An arginine, flanked by lysines on one of the target's helices, marked the site studied here. The target was an HTH hxlR-type domain-containing protein from Bacteroidales, and the site also took in a serine-rich loop and a largely hydrophobic strand and loop. All structures were modelled and all binding outcomes predicted from them, not measured.

The target sequence was: MYVKKNPMDYSDCPVRIAIDVLSSSWNAWLISEISKGVVRPCDLQRSISIAPKRVLTKQLGELEKMGILEKKVYPVLPLKVEYSLTEAGKGLIPIIDQMWQWGDHYKEDYINNTKLI

The starting design, a 92-residue minibinder, was: GEEEAENAGLSKPQKLAKLNREAKDNYDEVKDDSQELIADAEKLAKANEGDDSEHDDKIGAKDVRDLRAEGQSQLNIMLSVYRERKARILAQ

Computed backbone of the complex, before any changes:
């Protein structure tokens, strides 16, 4: 069996890029909520209320740096900030949707299999 | 649009007073929220000293710097918007 020499070599395994983007605790949830029109930081915090505000702030910034999100600051008072998906971010939506459907279908088996530990 | 609708019928001094009050209130709220996030992050970063892991969910010194930079960026943008709106009112 041939094992890849460099797990960070995306040319050999480009699926790893999607895994890296989606590996943080809240990134898939943030991307999904933004796709549904929940685009302001305060609304995202309310929608993902279990997540600490400091972690969501960090992850939004990282997604922007990765080129998955774009931040728009409106020239208004009070300050209005909105996030939107870039073209790369939009491409992740059908992937996240399929991951959700798979997880929903498998969740009972998974819960039962891991409950026996 | 919404600024112009809200200012309809106000004198220039009334427009300036409204702008100053609203800008101060918003600025103070953003500043206080940013300072609270930074203080919380500083406590967690100190608790994580000696932990070399760079997990996305852990807060370290880099995250404190990033939160501080984001907060300052927001305040600078607000000051820029305030100055622009003030200049527009004064030019009327």
């Amino acid at each position: 069996m041939y094992v890849k020499k460099n797990p960070m070599d995306y040319s050999d395994c480009p699926v790893r890029i999607a895994i890296d983007v989606l590996s943080s605790s809240w990134n898939a949830w943030l991307i999904s909520e933004i796709s549904k029109g929940v685009v302001r930081p305060c609304d995202l915090q309310r929608s993902i209320s279990i997540a600490p505000k400091r972690v969501l702030t960090k992850q939004l910034g990282e997604l922007e740096k990765m080129g998955i999100l774009e931040k728009k600051v409106y020239p208004v008072l009070p300050l209005k900030v909105e996030y939107s998906l870039t073209e790369a971010g939009k491409g992740l939506i059908p992937i996240i949707d399929q991951m959700w459907q798979w997880g929903d279908h498998y969740k009972e088996d998974y819960i039962n299999n891991t409950k026996l530990i | 649009g919404e600024e112009e609708a809200e200012n309809a019928g106000l004198s220039k001094p009334q427009k300036l007073a409204k702008l100053n009050r609203e800008a101060k209130d918003n600025y103070d709220e953003v500043k206080d929220d940013s300072q609270e996030l930074i203080a919380d992050a500083e406590k967690l970063a100190k608790a994580n000293e000696g932990d070399d892991s760079e997990h996305d969910d852990k807060i370290g010194a880099k995250d404190v710097r990033d939160l501080r930079a984001e907060g300052q960026s927001q305040l600078n943008i607000m000051l820029s918007v305030y100055r622009e709106r003030k200049a527009r009112i004064l030019a009327q």

In the starting complex that arginine, Arg54, lay against binder Leu37 and Leu44 of helix 2 and Ile59 of the following loop. The same binder loop reached target Ser24 and Ser25, while helix 3 ran from the target's basic helix to the stretch from Val73 to Leu79. Each trial was made from, and compared with, the best design so far, termed the template.

The first trial, L37F, came down to a prediction of worse binding. Leu37 had rested against target Lys53 and Arg54, and with phenylalanine the binder could not be placed with confidence. The larger, rigid ring may have fitted poorly beside those long side chains, although there was no reliable structure to confirm this. Leucine was retained.

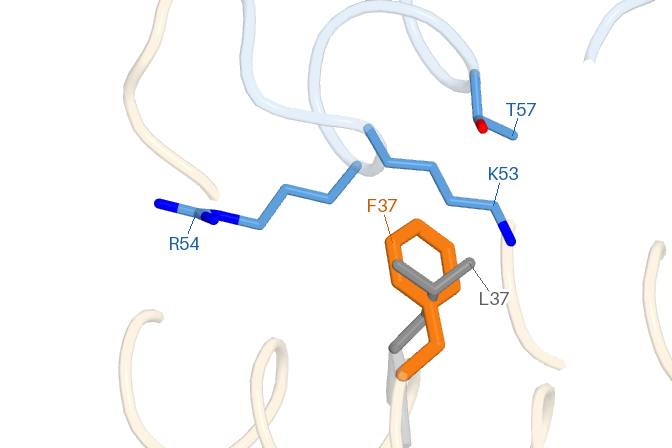
L37F is shown beside target Lys53, Arg54 and Thr57, with the old side chain in gray, the new one in orange and the target's residues in blue. Each close-up shows one of several predicted models, with close polar atoms joined by dashes; the text follows the consensus of the predictions, so the two can differ.

The complex formed with the H55F binder was predicted to be no different in strength from that with the template. Neither histidine nor phenylalanine at this loop position made lasting contact with the target, so the added hydrophobic surface apparently had no partner. A salt bridge appeared between binder Asp66 and target Lys65, without evident benefit.

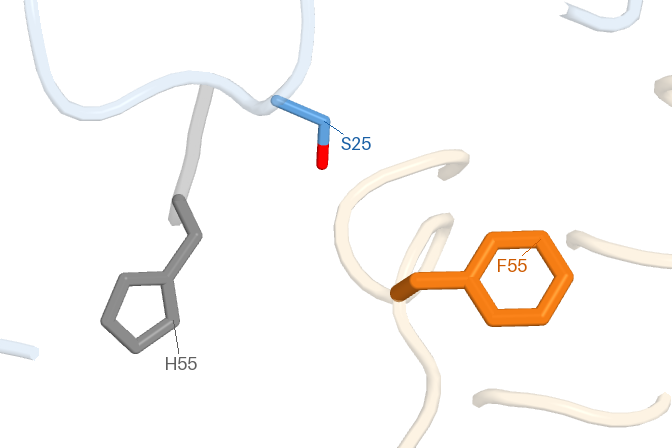
H55F is shown near target Ser25, with the old binder superposed on the new pose.

The predicted outcome of D33A for engagement of the target was no change. Asp33, in helix 2, had only grazed target Lys53, and alanine made no steady contact. Despite their opposite charges, the aspartate and lysine seemed to have contributed little as a pair.

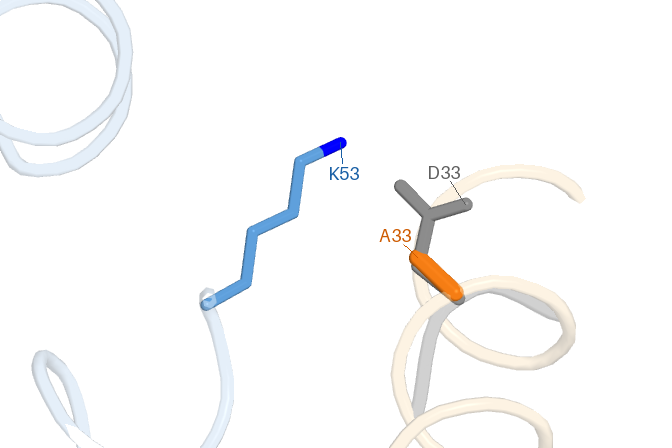
D33A is shown with target Lys53.

The E70D variant was expected to keep the affinity of the template. The shorter acid in helix 3 preserved the salt bridge to target Lys71, perhaps because the flexible lysine could accommodate either length. Elsewhere, binder Leu37 gained contact with target Thr57, and binder Asp56 exchanged its backbone hydrogen bond to target Lys58 for bonds to Ser25.

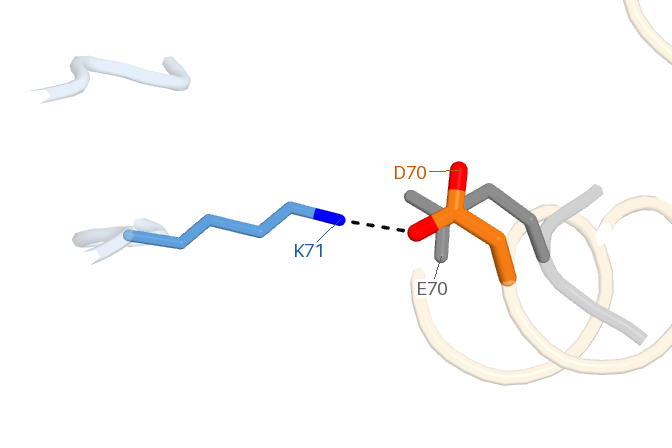
E70D is shown with target Lys71.

When D57A/R85M was compared with the template, its modelled binding was judged equivalent. In the binder loop, Asp57 had hydrogen-bonded to target Ser25 and Gln59, whereas alanine merely brushed Ser25 and Val55. In helix 3, Met85 settled against target Leu77, where arginine had only skimmed Pro75 to Leu77. Binder Asp56 again traded target Lys58 for Ser25. Either the gains offset the losses or neither mattered much.

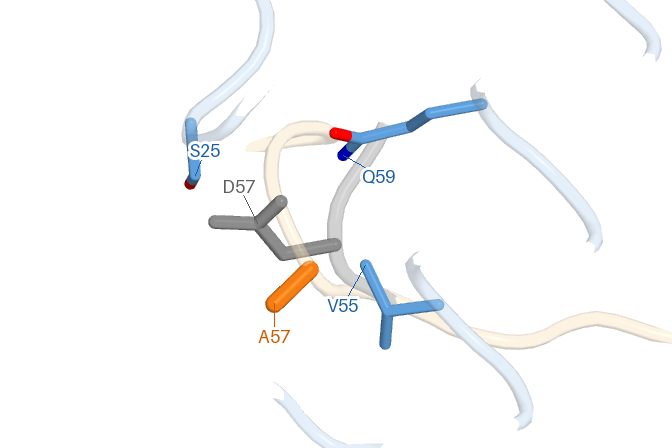
D57A is shown with target Ser25, Val55 and Gln59.

For D57N, in short, predicted binding was unchanged. Asparagine gave up the hydrogen bonds to target Ser25 and Gln59 and leaned on Val55 instead. Binder Asp56 took up Ser25 at the expense of target Lys58, and binder Asp66 paired with target Lys65. The charge at position 57 thus seemed dispensable, possibly because its neighbour could satisfy the serine.

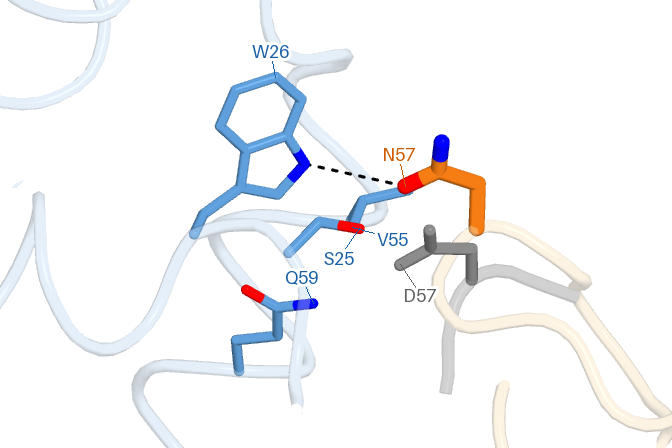
D57N is shown among target Ser25, Trp26, Val55 and Gln59.

The complex with the binder bearing E49A was expected to be about as tight as before. This loop position had no persistent contact with the target as either glutamate or alanine, which probably explained why its charge could be removed.

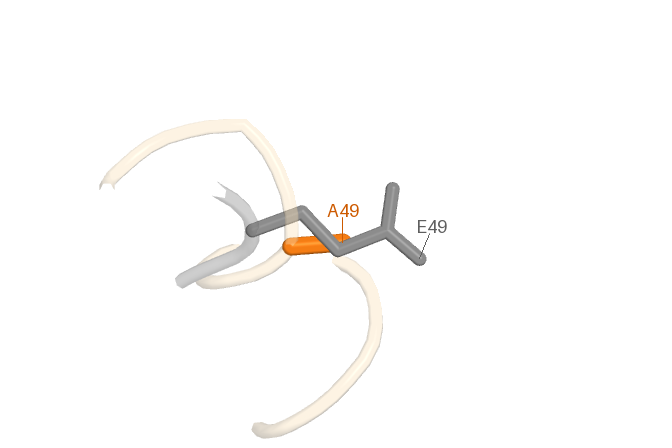
E49A is shown, with no target residue close enough to be drawn.

For D56L/E70D, the computed outcome was no change in engagement. Leucine lost the hydrogen bonds that loop residue Asp56 had made to target Ser24 and, through the backbone, Lys58, but it lay along Ser23, Ser24 and Ser25. Asp70 kept the bridge to target Lys71, and binder Asp57 gained contact with target Val55. Close packing may therefore have stood in for hydrogen bonding at the serine loop.

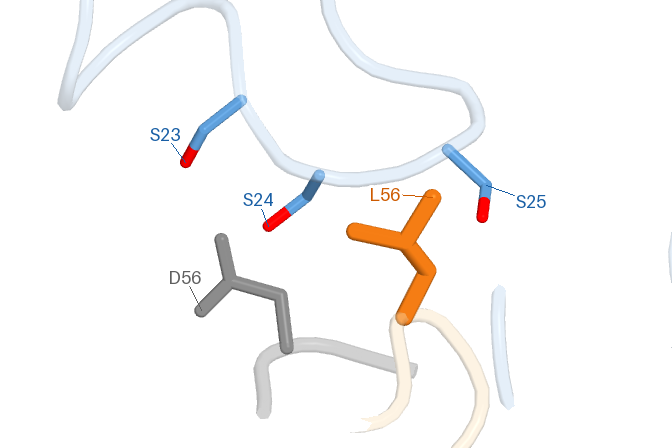
D56L is shown with target Ser23, Ser24 and Ser25, the old binder being superposed on the new pose.

The R85E variant was predicted to retain the template's affinity. Glutamate lost the arginine's marginal contact with target Pro75, Val76 and Leu77. These nonpolar residues offered no charged partner, consistent with indifference to a charge reversal in this part of helix 3. The starting design remained the template.

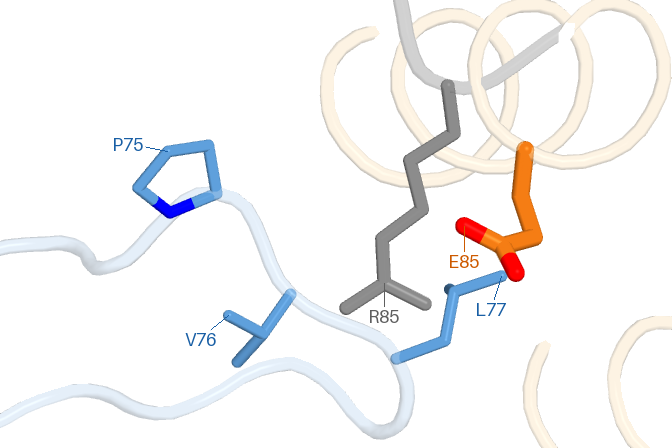
R85E is shown near target Pro75, Val76 and Leu77.

Set against the template, L67F was judged far better in predicted binding. Leu67, in helix 3, had contacted only target Thr57, whereas phenylalanine spanned Arg54, Thr57 and Lys58. Arginine and lysine carry their charges on long hydrocarbon stems, and the broad ring probably covered the nonpolar surface these provided. Binder Leu37 also gained target Thr57, binder Asp57 gained Val55, and binder Asp66 bridged to Lys65, although the backbone bond from binder Asp56 to target Lys58 was lost. This variant became the template.

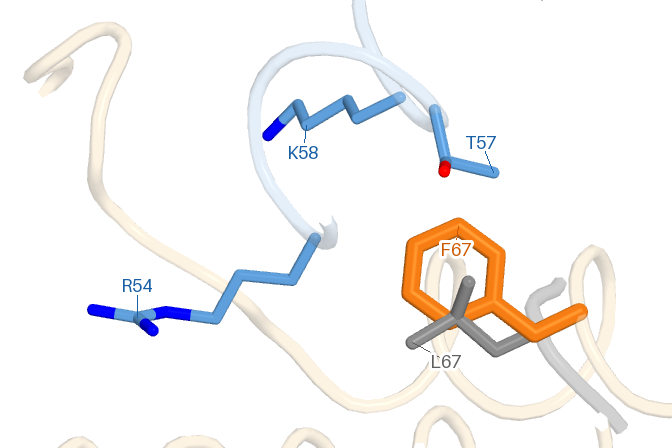
L67F is shown with target Arg54, Thr57 and Lys58.

The verdict on K58Q/I77K was far worse predicted binding. Gln58 in the binder loop kept the backbone hydrogen bond to the target's own Lys58. In helix 3, Lys77 touched target Val73, as isoleucine had, and also Leu79, but binder Asn26 lost its hydrogen bond to the Leu79 backbone. Placing a charge against hydrophobic residues was a plausible cause, though neither substitution was tested alone. Both were discarded.

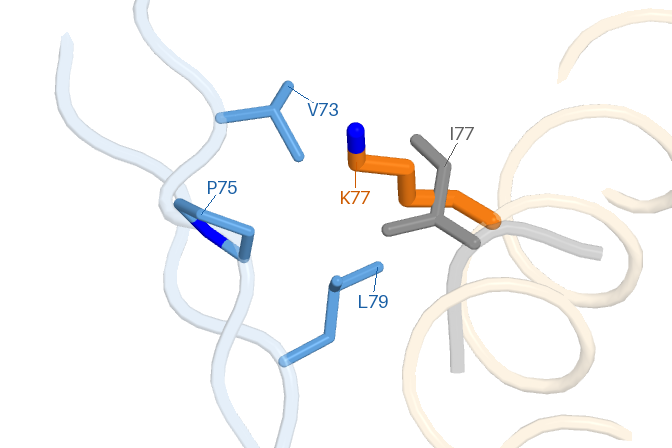
I77K is shown with target Val73, Pro75 and Leu79.

With A23W/F67E, the complex was expected to be much looser than with the template. Binder Ala23 had lightly touched target Leu77, and Phe67 had covered Arg54, Thr57 and Lys58, but the variant yielded no trustworthy arrangement from which to read new contacts. Loss of the ring, crowding by tryptophan, or both could have been responsible. The template was kept.

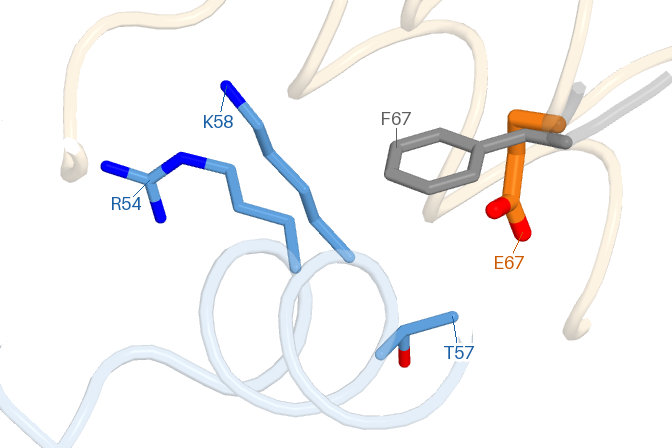
F67E is shown with target Arg54, Thr57 and Lys58.

The predicted effect of D33E/F67Y on engagement was a loss. Glu33, like aspartate, scarcely reached target Lys53. Tyr67 stayed on target Thr57 and hydrogen-bonded to the backbone of Arg54, but no longer packed against Arg54 or Lys58. Binder Leu37 lost Thr57, while binder Asp63 was relieved of a close approach to the like-charged target Glu62. Satisfying the hydroxyl may have drawn the ring off its nonpolar seat, though a contribution from D33E could not be excluded. Neither substitution was adopted.

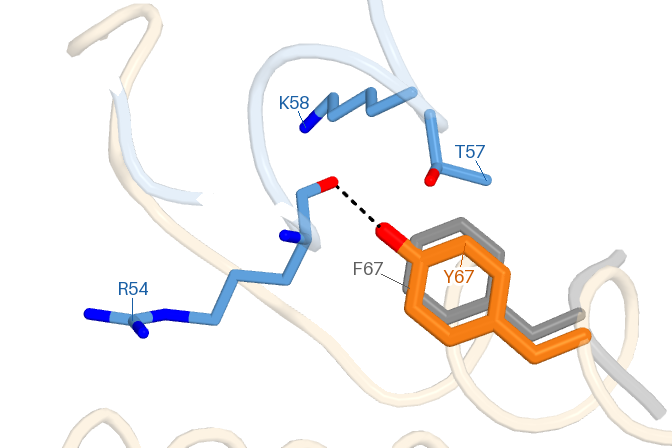
F67Y is shown with target Arg54, Thr57 and Lys58.

The D52G variant was expected to match the template in affinity. Neither residue engaged the target steadily, and any flexibility that glycine added to the binder loop had no apparent consequence. The template still carried L67F alone.

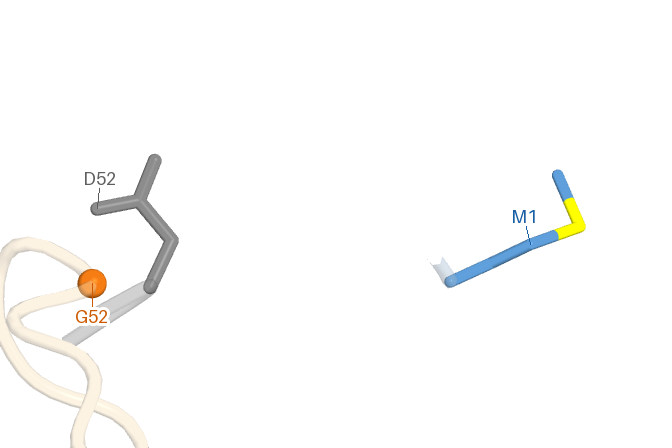
D52G is shown with target Met1.

Assessed against the template, L44D was judged better in modelled binding. Leu44, in helix 2, had lain against target Arg54, and aspartate kept that contact while adding a salt bridge. Binder Asp40 lost its own bridge to the arginine, so the advantage presumably came from a better-placed acid. L44D was carried forward with L67F.

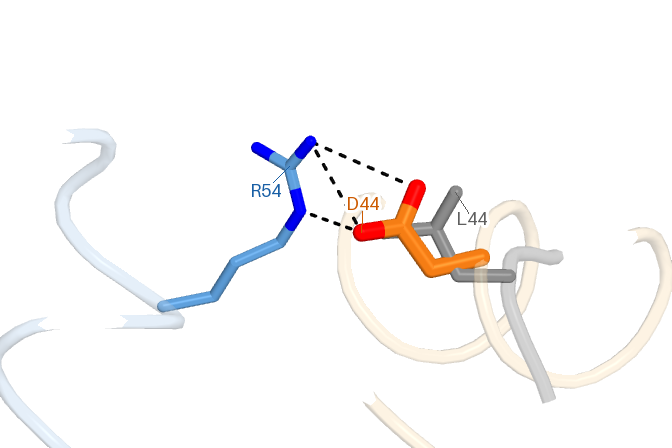
L44D is shown with target Arg54.

In brief, D56P/M78V was predicted to bind better. Asp56 had hydrogen-bonded to target Ser24, whereas proline nestled against Ser23 and Ser24 and made backbone hydrogen bonds to target Lys58 and Gln59. In helix 3, Val78 kept methionine's contacts with target Leu77 and Leu79. Binder Asp57 gained packing and a hydrogen bond with target Ser24, and binder Asn26 reached Leu77. Proline may have held the loop in a suitable conformation, but the credit could not be divided between the substitutions. Both entered the template.

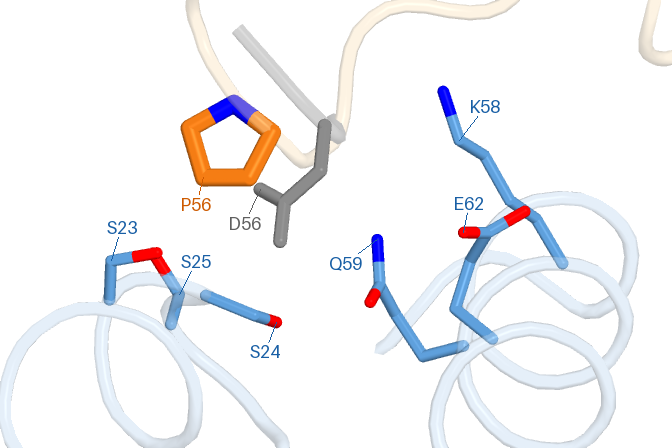
D56P is shown with target Ser23, Ser24, Ser25, Lys58, Gln59 and Glu62.

The complex with the E84K binder was computed to be no tighter or looser than with the template. Neither charge at this position in helix 3 found a steady partner on the target, and the substitution was not retained.

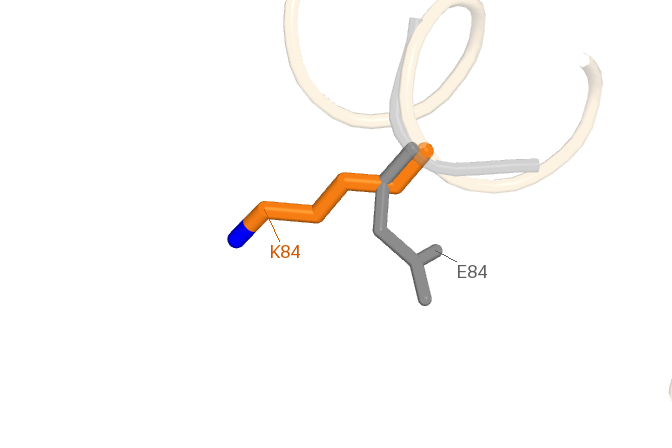
E84K is shown, with no target residue near enough to be drawn.

The best design overall carried L44D/D56P/L67F/M78V. It had a confidently modelled interface and was predicted to bind far better than the starting design.

Its sequence was: GEEEAENAGLSKPQKLAKLNREAKDNYDEVKDDSQELIADAEKDAKANEGDDSEHPDKIGAKDVRDFRAEGQSQLNIVLSVYRERKARILAQ

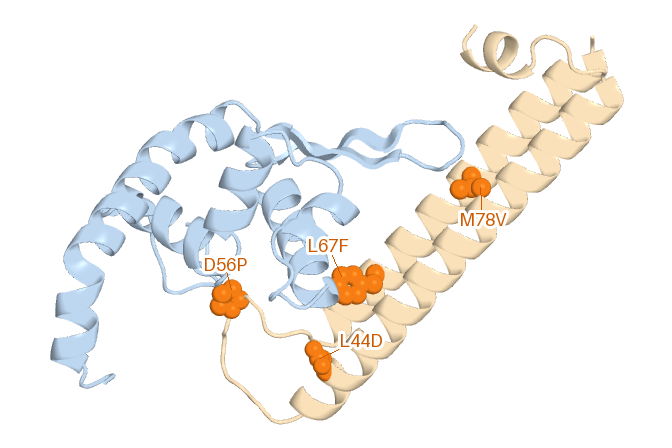
The whole final complex is shown with the target in pale blue, the binder in pale orange and the side chains that differ from the start as orange spheres.

Taken together, the predictions favoured a binder that met both the nonpolar stems and the charged tips of the target's basic helix. Phenylalanine at binder position 67 covered target Arg54, Thr57 and Lys58, supported by binder Leu37 and Ile59, while aspartate at 44 paired with Arg54. Binder acids at 63, 66 and 70 bridged to target Lys58, Lys65 and Lys71, respectively, with either acid serving at 70. Proline at 56, against the serine loop, was favoured in combination with valine at 78. The target's hydrophobic strand and loop were met by the aliphatic binder residues Ile77, Val78 and Val81, together with Gln74 and a hydrogen bond from Asn26 to the target backbone.

The predictions disfavoured phenylalanine at binder position 37 and, on the weaker evidence of paired substitutions, glutamate or tyrosine at 67, lysine at 77 and tryptophan at 23. Substitutions confined to positions with little or no target contact (33, 49, 52, 55, 84 and 85) offered no predicted advantage.